Nanobody variants against a UPF0033 domain-containing protein

The target is a UPF0033 domain-containing protein, or possibly one domain of it: MTTDTTTIQVHQELDVRGLNCPMPLVKARQAIVKLDVGQVLKVISTDRGSVKDFQGWTKAANNVTLLAQSEAPGPDGKTLYLHYVQRTK

The starting nanobody, numbered sequentially along its chain, is: EVQLVESGGGVVQPGGSLRLSCAASGFTISTYPVYWYRQAAGIERELIASIPYGNPIHYVDSVKGRFTISRDNSENTMYLQMNSLRAEDTGLYYCAAILLEGNDLILYWGQGTLVTVSS

Structure prediction before any mutation:
């Protein structure tokens, strides 16, 4: 008996550590249009404000969806805020 | 073990309504992104509605205003209320959830429930 699963491939990582609002979002929007439909961008930010920014962007836009967000400990004790965005159109 | 089980599919007339259920086990449905997909014959599964991680609900244009996704945390169940059904809504409907396991995004699927909209 097997559980049906799909592992989601990350097609590009975008490192925006050290950048503050609105720059993580600006860079992510630029990167997303370079992906094919269905591809996933992983965004790595140190800006806590990016959590709400990515939620707002993906709610308002009709060409992306936010698949996941997570927090991880980063180097130098800064929290990493990870955003997984899929291009849908 | 992570499991998703859909129910509520059936045959309905155009303009009719159905409510699909997706019972989750092995994880708490309120803490993870959840999705409804549908698959018409000969076509890849299509995302139609989602409750993204931490985010407001999203619908594709073809179902917006007609379908409503929701979840009931006390029942660990997600729903899809489908109103004003059309022939093109016919298909196999899957619920899905994304879990982040280590560094991997894992999309778990249910078995699907069939919806047929016919005159």
């Amino acid at each position: 008996m097997t559980t049906d699963t799909t592992t989601i491939q990350v097609h590009q990582e975008l490192d925006v550590r050290g950048l503050n609002c609105p720059m993580p979002l600006v860079k992510a929007r630029q990167a997303i249009v370079k992906l094919d439909v269905g591809q996933v961008l992983k965004v790595i930010s140190t800006d806590r404000g990016s959590v709400k920014d990515f939620q707002g962007w993906t709610k308002a836009a009709n060409n992306v969806t936010l698949l996941a967000q997570s927090e991880a400990p980063g180097p130098d004790g800064k929290t990493l805020y990870l955003h997984y965005v899929q291009r849908t159109k | 073990e992570v499991q998703l089980v859909e129910s509520g599919g059936g045959v309905v007339q155009p303009g009719g309504s159905l409510r699909l259920s997706c019972a989750a086990s092995g994880f708490t449905i309120s803490t993870y992104p959840v999705y409804w997909y549908r698959q018409a014959a000969g076509i890849e599964r299509e995302l139609i509605a989602s409750i993204p991680y931490g985010n407001p609900i999203h619908y594709v244009d073809s179902v917006k205003g007609r379908f409503t996704i929701s979840r009931d945390n006390s029942e660990n169940t997600m729903y899809l209320q489908m109103n004003s059904l059309r022939a093109e809504d016919t298909g196999l409907y899957y619920c899905a959830a994304i879990l982040l396991e280590g560094n991997d995004l894992i999309l778990y699927w249910g078995q699907g429930t069939l919806v047929t909209v016919s005159s």

Every structure here, and every gain, loss or tie, is computed rather than measured.

What does L107T do in the nanobody's CDR3 loop? Predicted binding is about the same, so the starting design remains the parent. Threonine keeps the backbone hydrogen bond to target T6 but loses leucine's packing against T6 and I8. Binder R45 also loses its salt bridge to target D4, and binder I98 its contact with target L67. The backbone bond may matter more here than the packing.

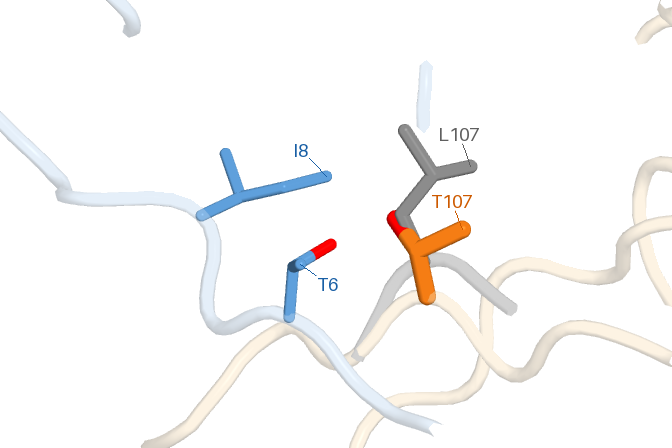
L107T beside target T6 and I8, with the old side chain gray, the new one orange and target residues blue. Here and below, any dashes link polar atoms that lie close in one sampled model; the text goes by what most predictions agree on, which may be fewer bonds.

How does P56E + L105V fare? The calculation disfavors it. In the parent, P56 in CDR2 rests against target K59, while L105 lies against target I8 and Y84. Valine may be too short to fill that space, but the candidate cannot be placed reliably, and either replacement could be responsible.

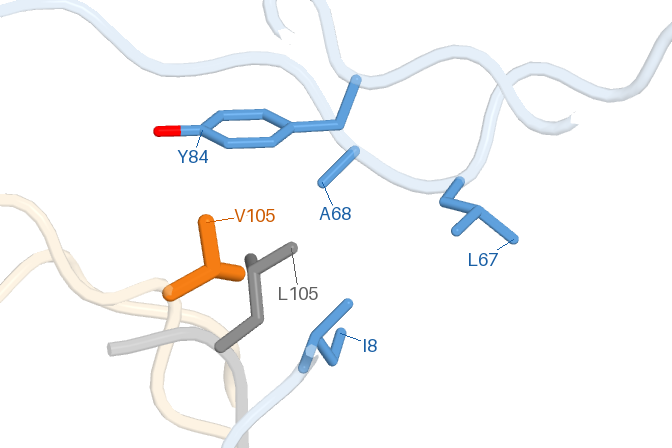
L105V with target I8, L67, A68 and Y84.

What about swapping isomers in CDR3, with L100I + I106L? The result is a tie, and the parent stays. Binder residue 100 keeps target Y84 and adds A68, while residue 106 keeps target T7 and loses T5. Binder L107 also stops packing against target T6. Both new side chains remain hydrophobic and the same size, which may be why the reshuffle is tolerated.

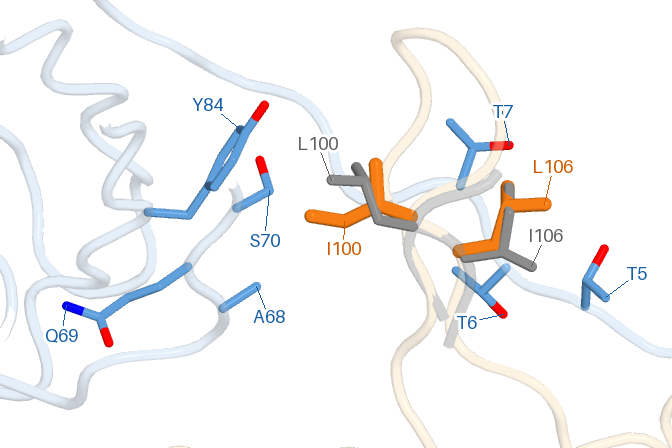
L100I + I106L with target T5, T7, A68 and Y84.

Does S50R + I106T make a difference? Predicted binding is weaker, with no dependable model of the complex. Binder S50 in CDR2 has no steady partner in the parent, whereas I106 lies along target T5 and T7. A bulky charge at 50 or reduced hydrophobic contact at 106 could explain the loss.

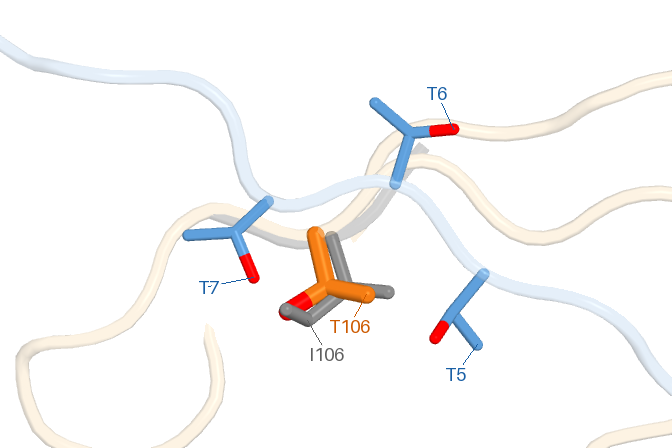
I106T with target T5, T6 and T7.

How does CDR2 respond to Y53K + N55H? The calculation is indifferent, and the pair is not kept. Lysine gives up the tyrosine's contacts with target A68 and Q69, and histidine trades a hydrogen bond to target T58 for packing against L66. Binder L107 loses its packing with target T6 too. Gains and losses may roughly cancel.

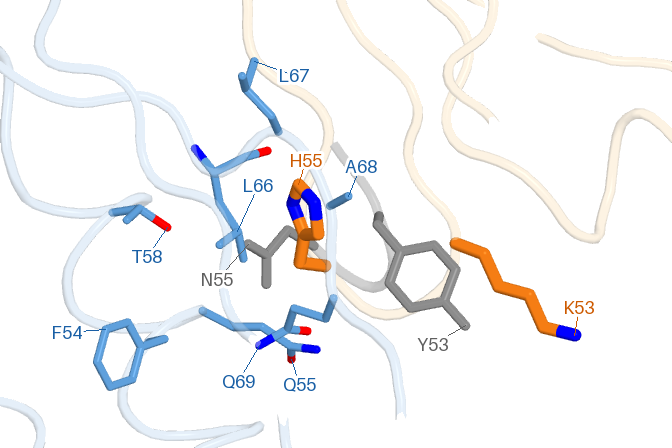
Y53K + N55H with target T58, L66, A68 and Q69.

What happens with Y35L + Y53R? Predicted binding hardly moves, leaving the parent in place. Leucine in CDR1 lacks the hydroxyl with which Y35 can hydrogen-bond to the backbone of target L67. Arginine at 53 exchanges ring packing for a hydrogen bond to the backbone of target Q69. Neither tyrosine appears essential in this parent.

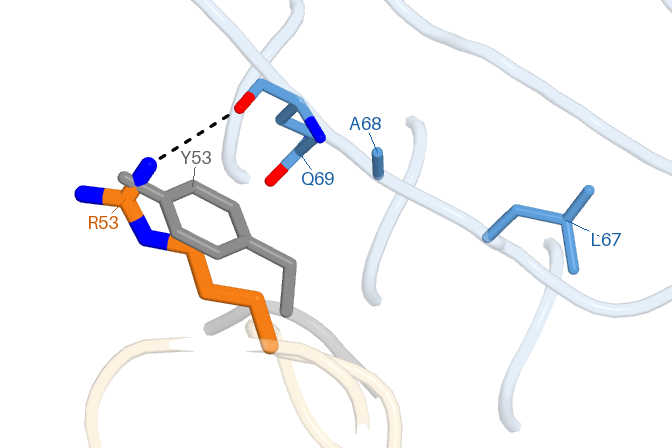
Y53R with target L67, A68 and Q69.

Does moving a methyl branch in CDR3, with I98L, matter? The calculation favors it, and this candidate becomes the parent. Both side chains sit against target L67, so the contacts alone do not explain the gain. Leucine's shape may simply suit this hydrophobic spot better.

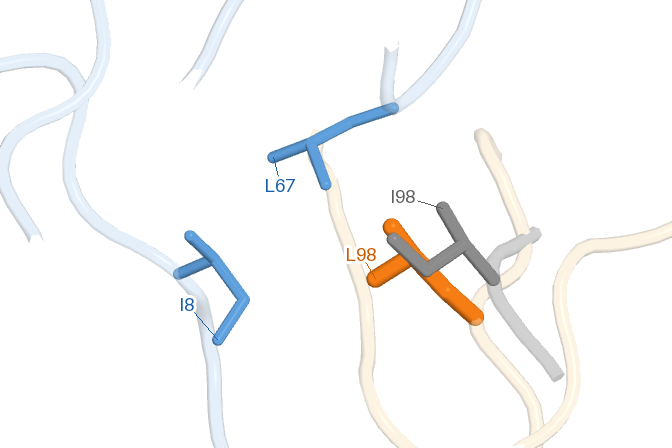
I98L with target I8 and L67.

What comes of replacing two asparagines, with N55W + N103M? Predicted binding is much weaker. In the parent, N55 only grazes target K59, and N103 in CDR3 only grazes target Y84. Larger, greasier side chains may not fit, though there is no trustworthy bound structure to show whether either clashes.

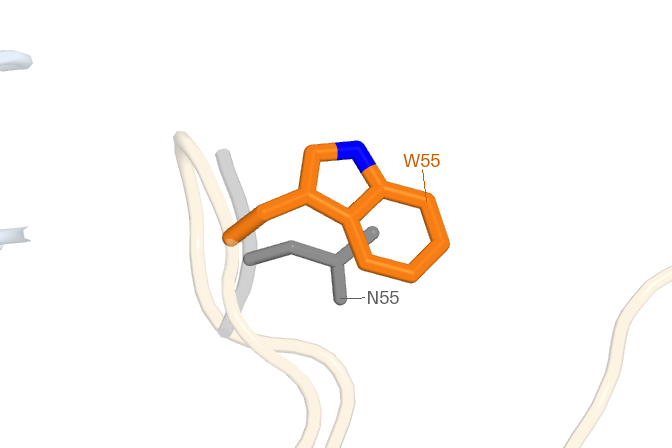
N55W, with no target residue near enough to be drawn.

And G54L + N103G? Predicted binding is stronger, and both replacements are carried forward. Where glycine 54 only brushes target K59, leucine settles against K59 and the helix residue Q55. Binder residue 103 stays at the fringe of target Y84. Leucine covering the hydrocarbon parts of those long polar side chains is a plausible benefit, but neither replacement is tested alone.

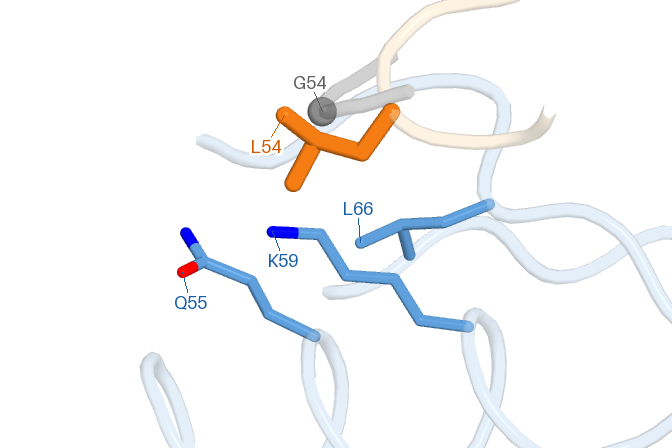
G54L with target Q55, K59 and L66.

How does the new parent take Y53F + N55G? The pair is strongly disfavored, and its placement on the target is uncertain. The parent's Y53 now lies across target L66, L67, A68 and Q69, while its N55 hydrogen-bonds to target T65 and the backbone of T58. Removing the tyrosine hydroxyl, the asparagine amide or both may unsettle the loop.

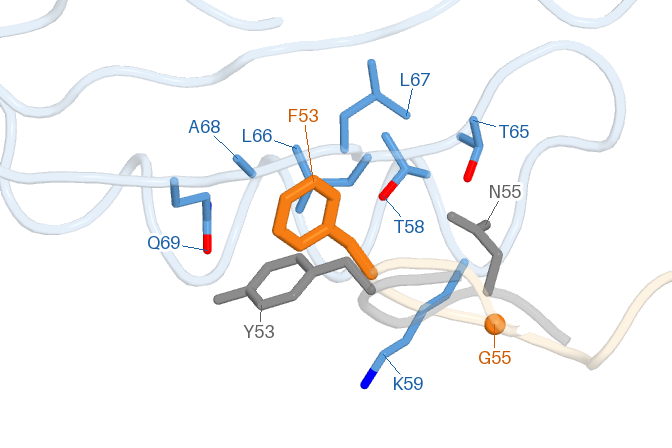
Y53F + N55G laid onto the parent's pose, with target T58, K59 and T65 through Q69.

What does a proline do in CDR3, as L107P? Predicted binding falls sharply, and no convincing complex emerges. Binder L107 packs against target T6 and I8 and pairs its backbone with T6. Proline has no amide hydrogen and restricts the backbone, so it probably disrupts the pairing that threonine preserves.

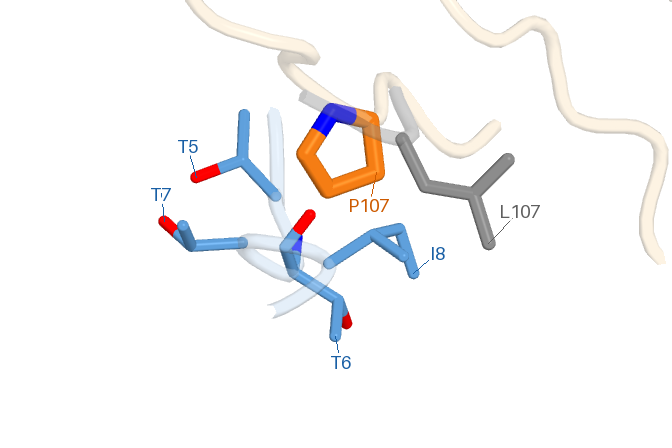
L107P laid onto the parent's pose, with target T5 through I8.

Where does P52D + N55G land? It is favored by the calculation and becomes the parent. Binder P52 scarcely reaches target T65, but aspartate hydrogen-bonds to it. Glycine at 55 gives up the bonds to target T58 and T65. The aspartate may take over the asparagine's polar role, which could be why N55G fares differently here than alongside Y53F.

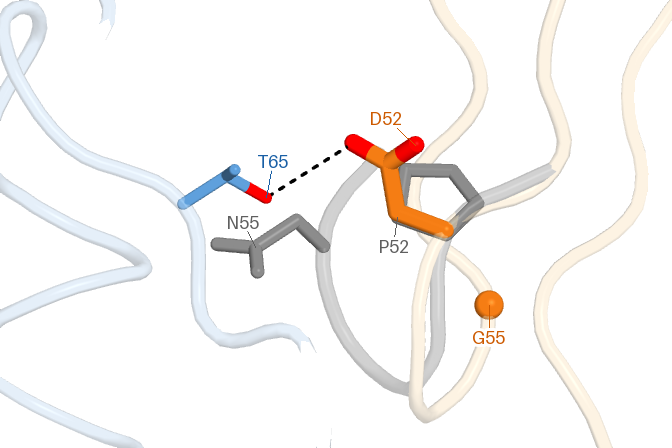
P52D + N55G near target T65, with the old binder laid onto the new pose.

What is the effect of Y53T + L100I? Predicted binding is far weaker. Threonine replaces the ring's broad contact across target L66 to Q69 with hydrogen bonds to the backbone of L66 and L67. Binder residue 100 still meets target A68 and Y84, L54 gains target L66, and the G103 backbone bonds to target Y84. These additions seem not to repay the lost ring packing, although L100I may share the cost.

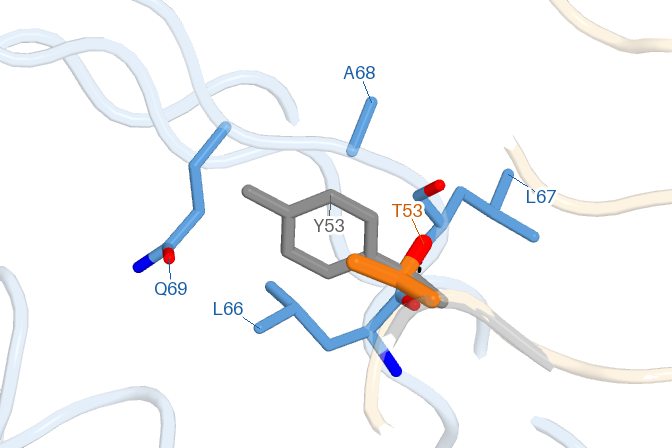
Y53T with target L66 through Q69.

How about L105M + L107N? The calculation heavily disfavors it and finds no reliable binding arrangement. The parent's leucines pair their backbones with target I8 and T6, and together cover T6, I8 and Y84. A flexible methionine and a polar asparagine may support that pairing poorly, though threonine's earlier tie suggests leucine is not always required at 107.

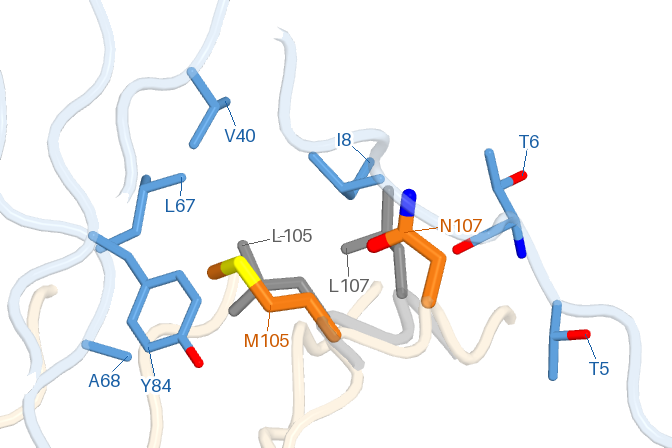
L105M + L107N laid onto the parent's pose, with target T6, I8, V40 and Y84.

What if CDR3 gains a charge through L100R? Predicted binding is much weaker. Arginine loses leucine's contacts with target A68 and Y84, and the nanobody shifts. Binder Y35 and Y37 now hydrogen-bond to the target backbone at Q69 and L67, and binder E46 forms a salt bridge with target K59, but Y53 leaves target L66, L67 and A68. The patch around target Y84 apparently accommodates a long, charged side chain poorly.

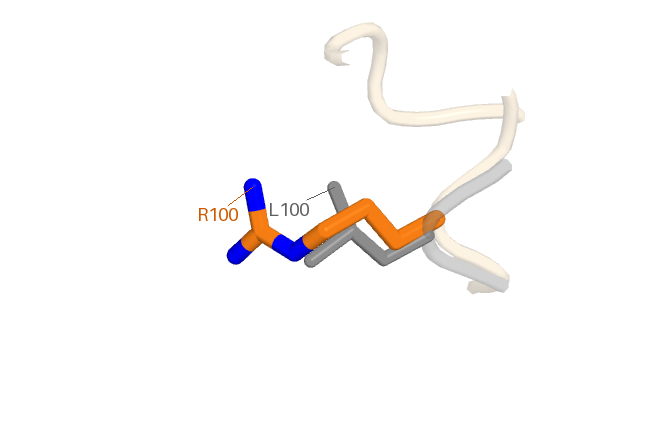
L100R with the old binder laid onto the new pose and no target residue near enough to be drawn.

What follows from L98I + Y108F? This candidate is strongly disfavored. Phenylalanine keeps the tyrosine's packing against target T3 and T5. Isoleucine keeps target L67 and adds I8, and binder P33 gains contact with L67, so the contacts offer no explanation. The result agrees with the earlier preference for leucine at 98, but the missing hydroxyl at 108 could also matter.

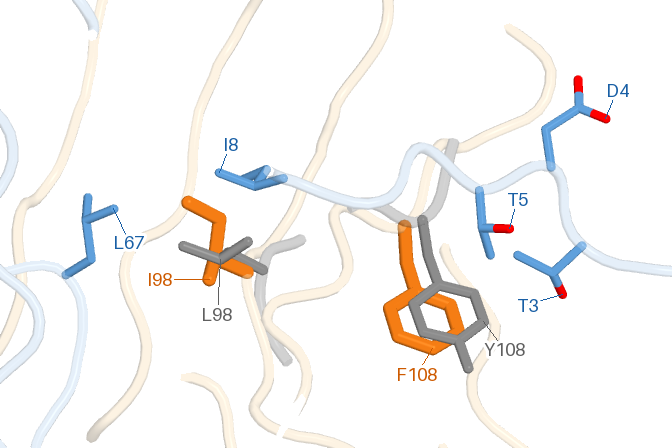
L98I + Y108F with target T3, T5, I8 and L67.

How does Y53H + L105E compare with the parent? Its predicted binding is far weaker, and its position on the target is unresolved. Histidine offers a smaller ring to target L66 through Q69, while glutamate would put a charge where leucine meets target I8 and Y84. Either could be costly.

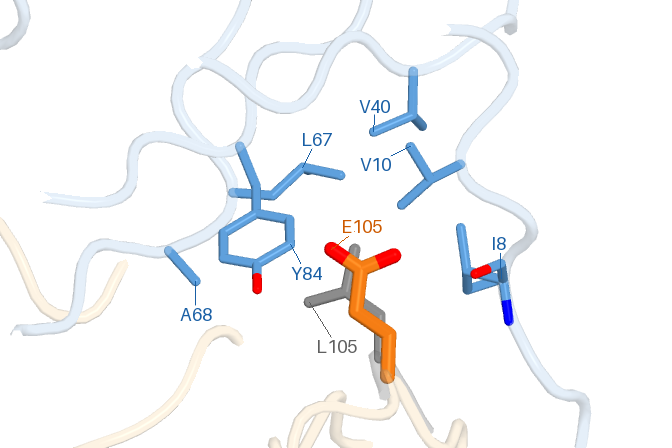
L105E laid onto the parent's pose, with target I8, V40, L67 and Y84.

What does Y53Q + G103Y bring? The calculation disfavors it by a wide margin. Tyrosine at 103 goes beyond glycine's glancing contact, reaching target A72 and L82 and making a backbone hydrogen bond to Y84. Glutamine at 53, however, only skims target L66 and L67. Losing the ring's coverage may outweigh the new contacts, though the two effects are not separated.

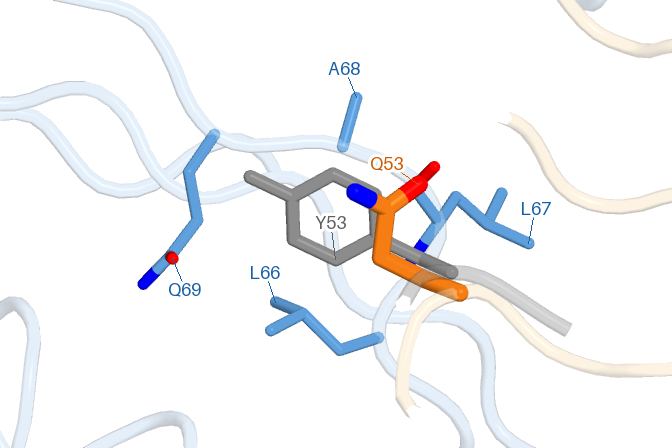
Y53Q with target L66 through Q69.

The best design overall carries P52D + G54L + N55G + I98L + N103G. It has a confidently modelled interface and much stronger predicted binding than the start: EVQLVESGGGVVQPGGSLRLSCAASGFTISTYPVYWYRQAAGIERELIASIDYLGPIHYVDSVKGRFTISRDNSENTMYLQMNSLRAEDTGLYYCAALLLEGGDLILYWGQGTLVTVSS

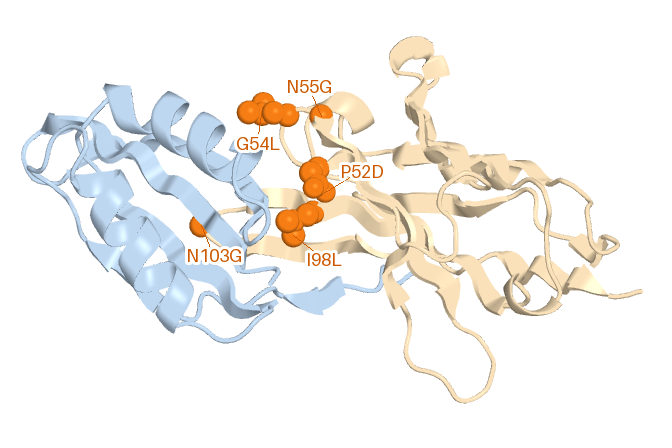
The final complex, with the target pale blue, the binder pale orange and side chains that differ from the start as orange spheres.

For this target, the predictions favor a binder that runs alongside its N-terminal segment, with the backbones of binder L105, L107 and W109 hydrogen-bonded to target I8, T6 and D4. Between them, binder I106 and Y108 cover the target threonines T3, T5 and T7. Leucine suits binder position 98 against target L67 and position 105 against target I8 and Y84, while position 100 calls for an aliphatic side chain against target A68 and Y84.

In CDR2, the favored combination has D52 bonding to target T65, Y53 spread over target L66 to Q69, L54 against target Q55, and glycine at 55. Y53 is replaceable in the starting design, but every candidate that changes it in the remodelled loop is strongly disfavored, always with a second replacement present. The predictions argue against proline at 107 and arginine at 100 and, less directly, against replacing L105. They also give no reason to trade established hydrophobic packing for extra polar contacts.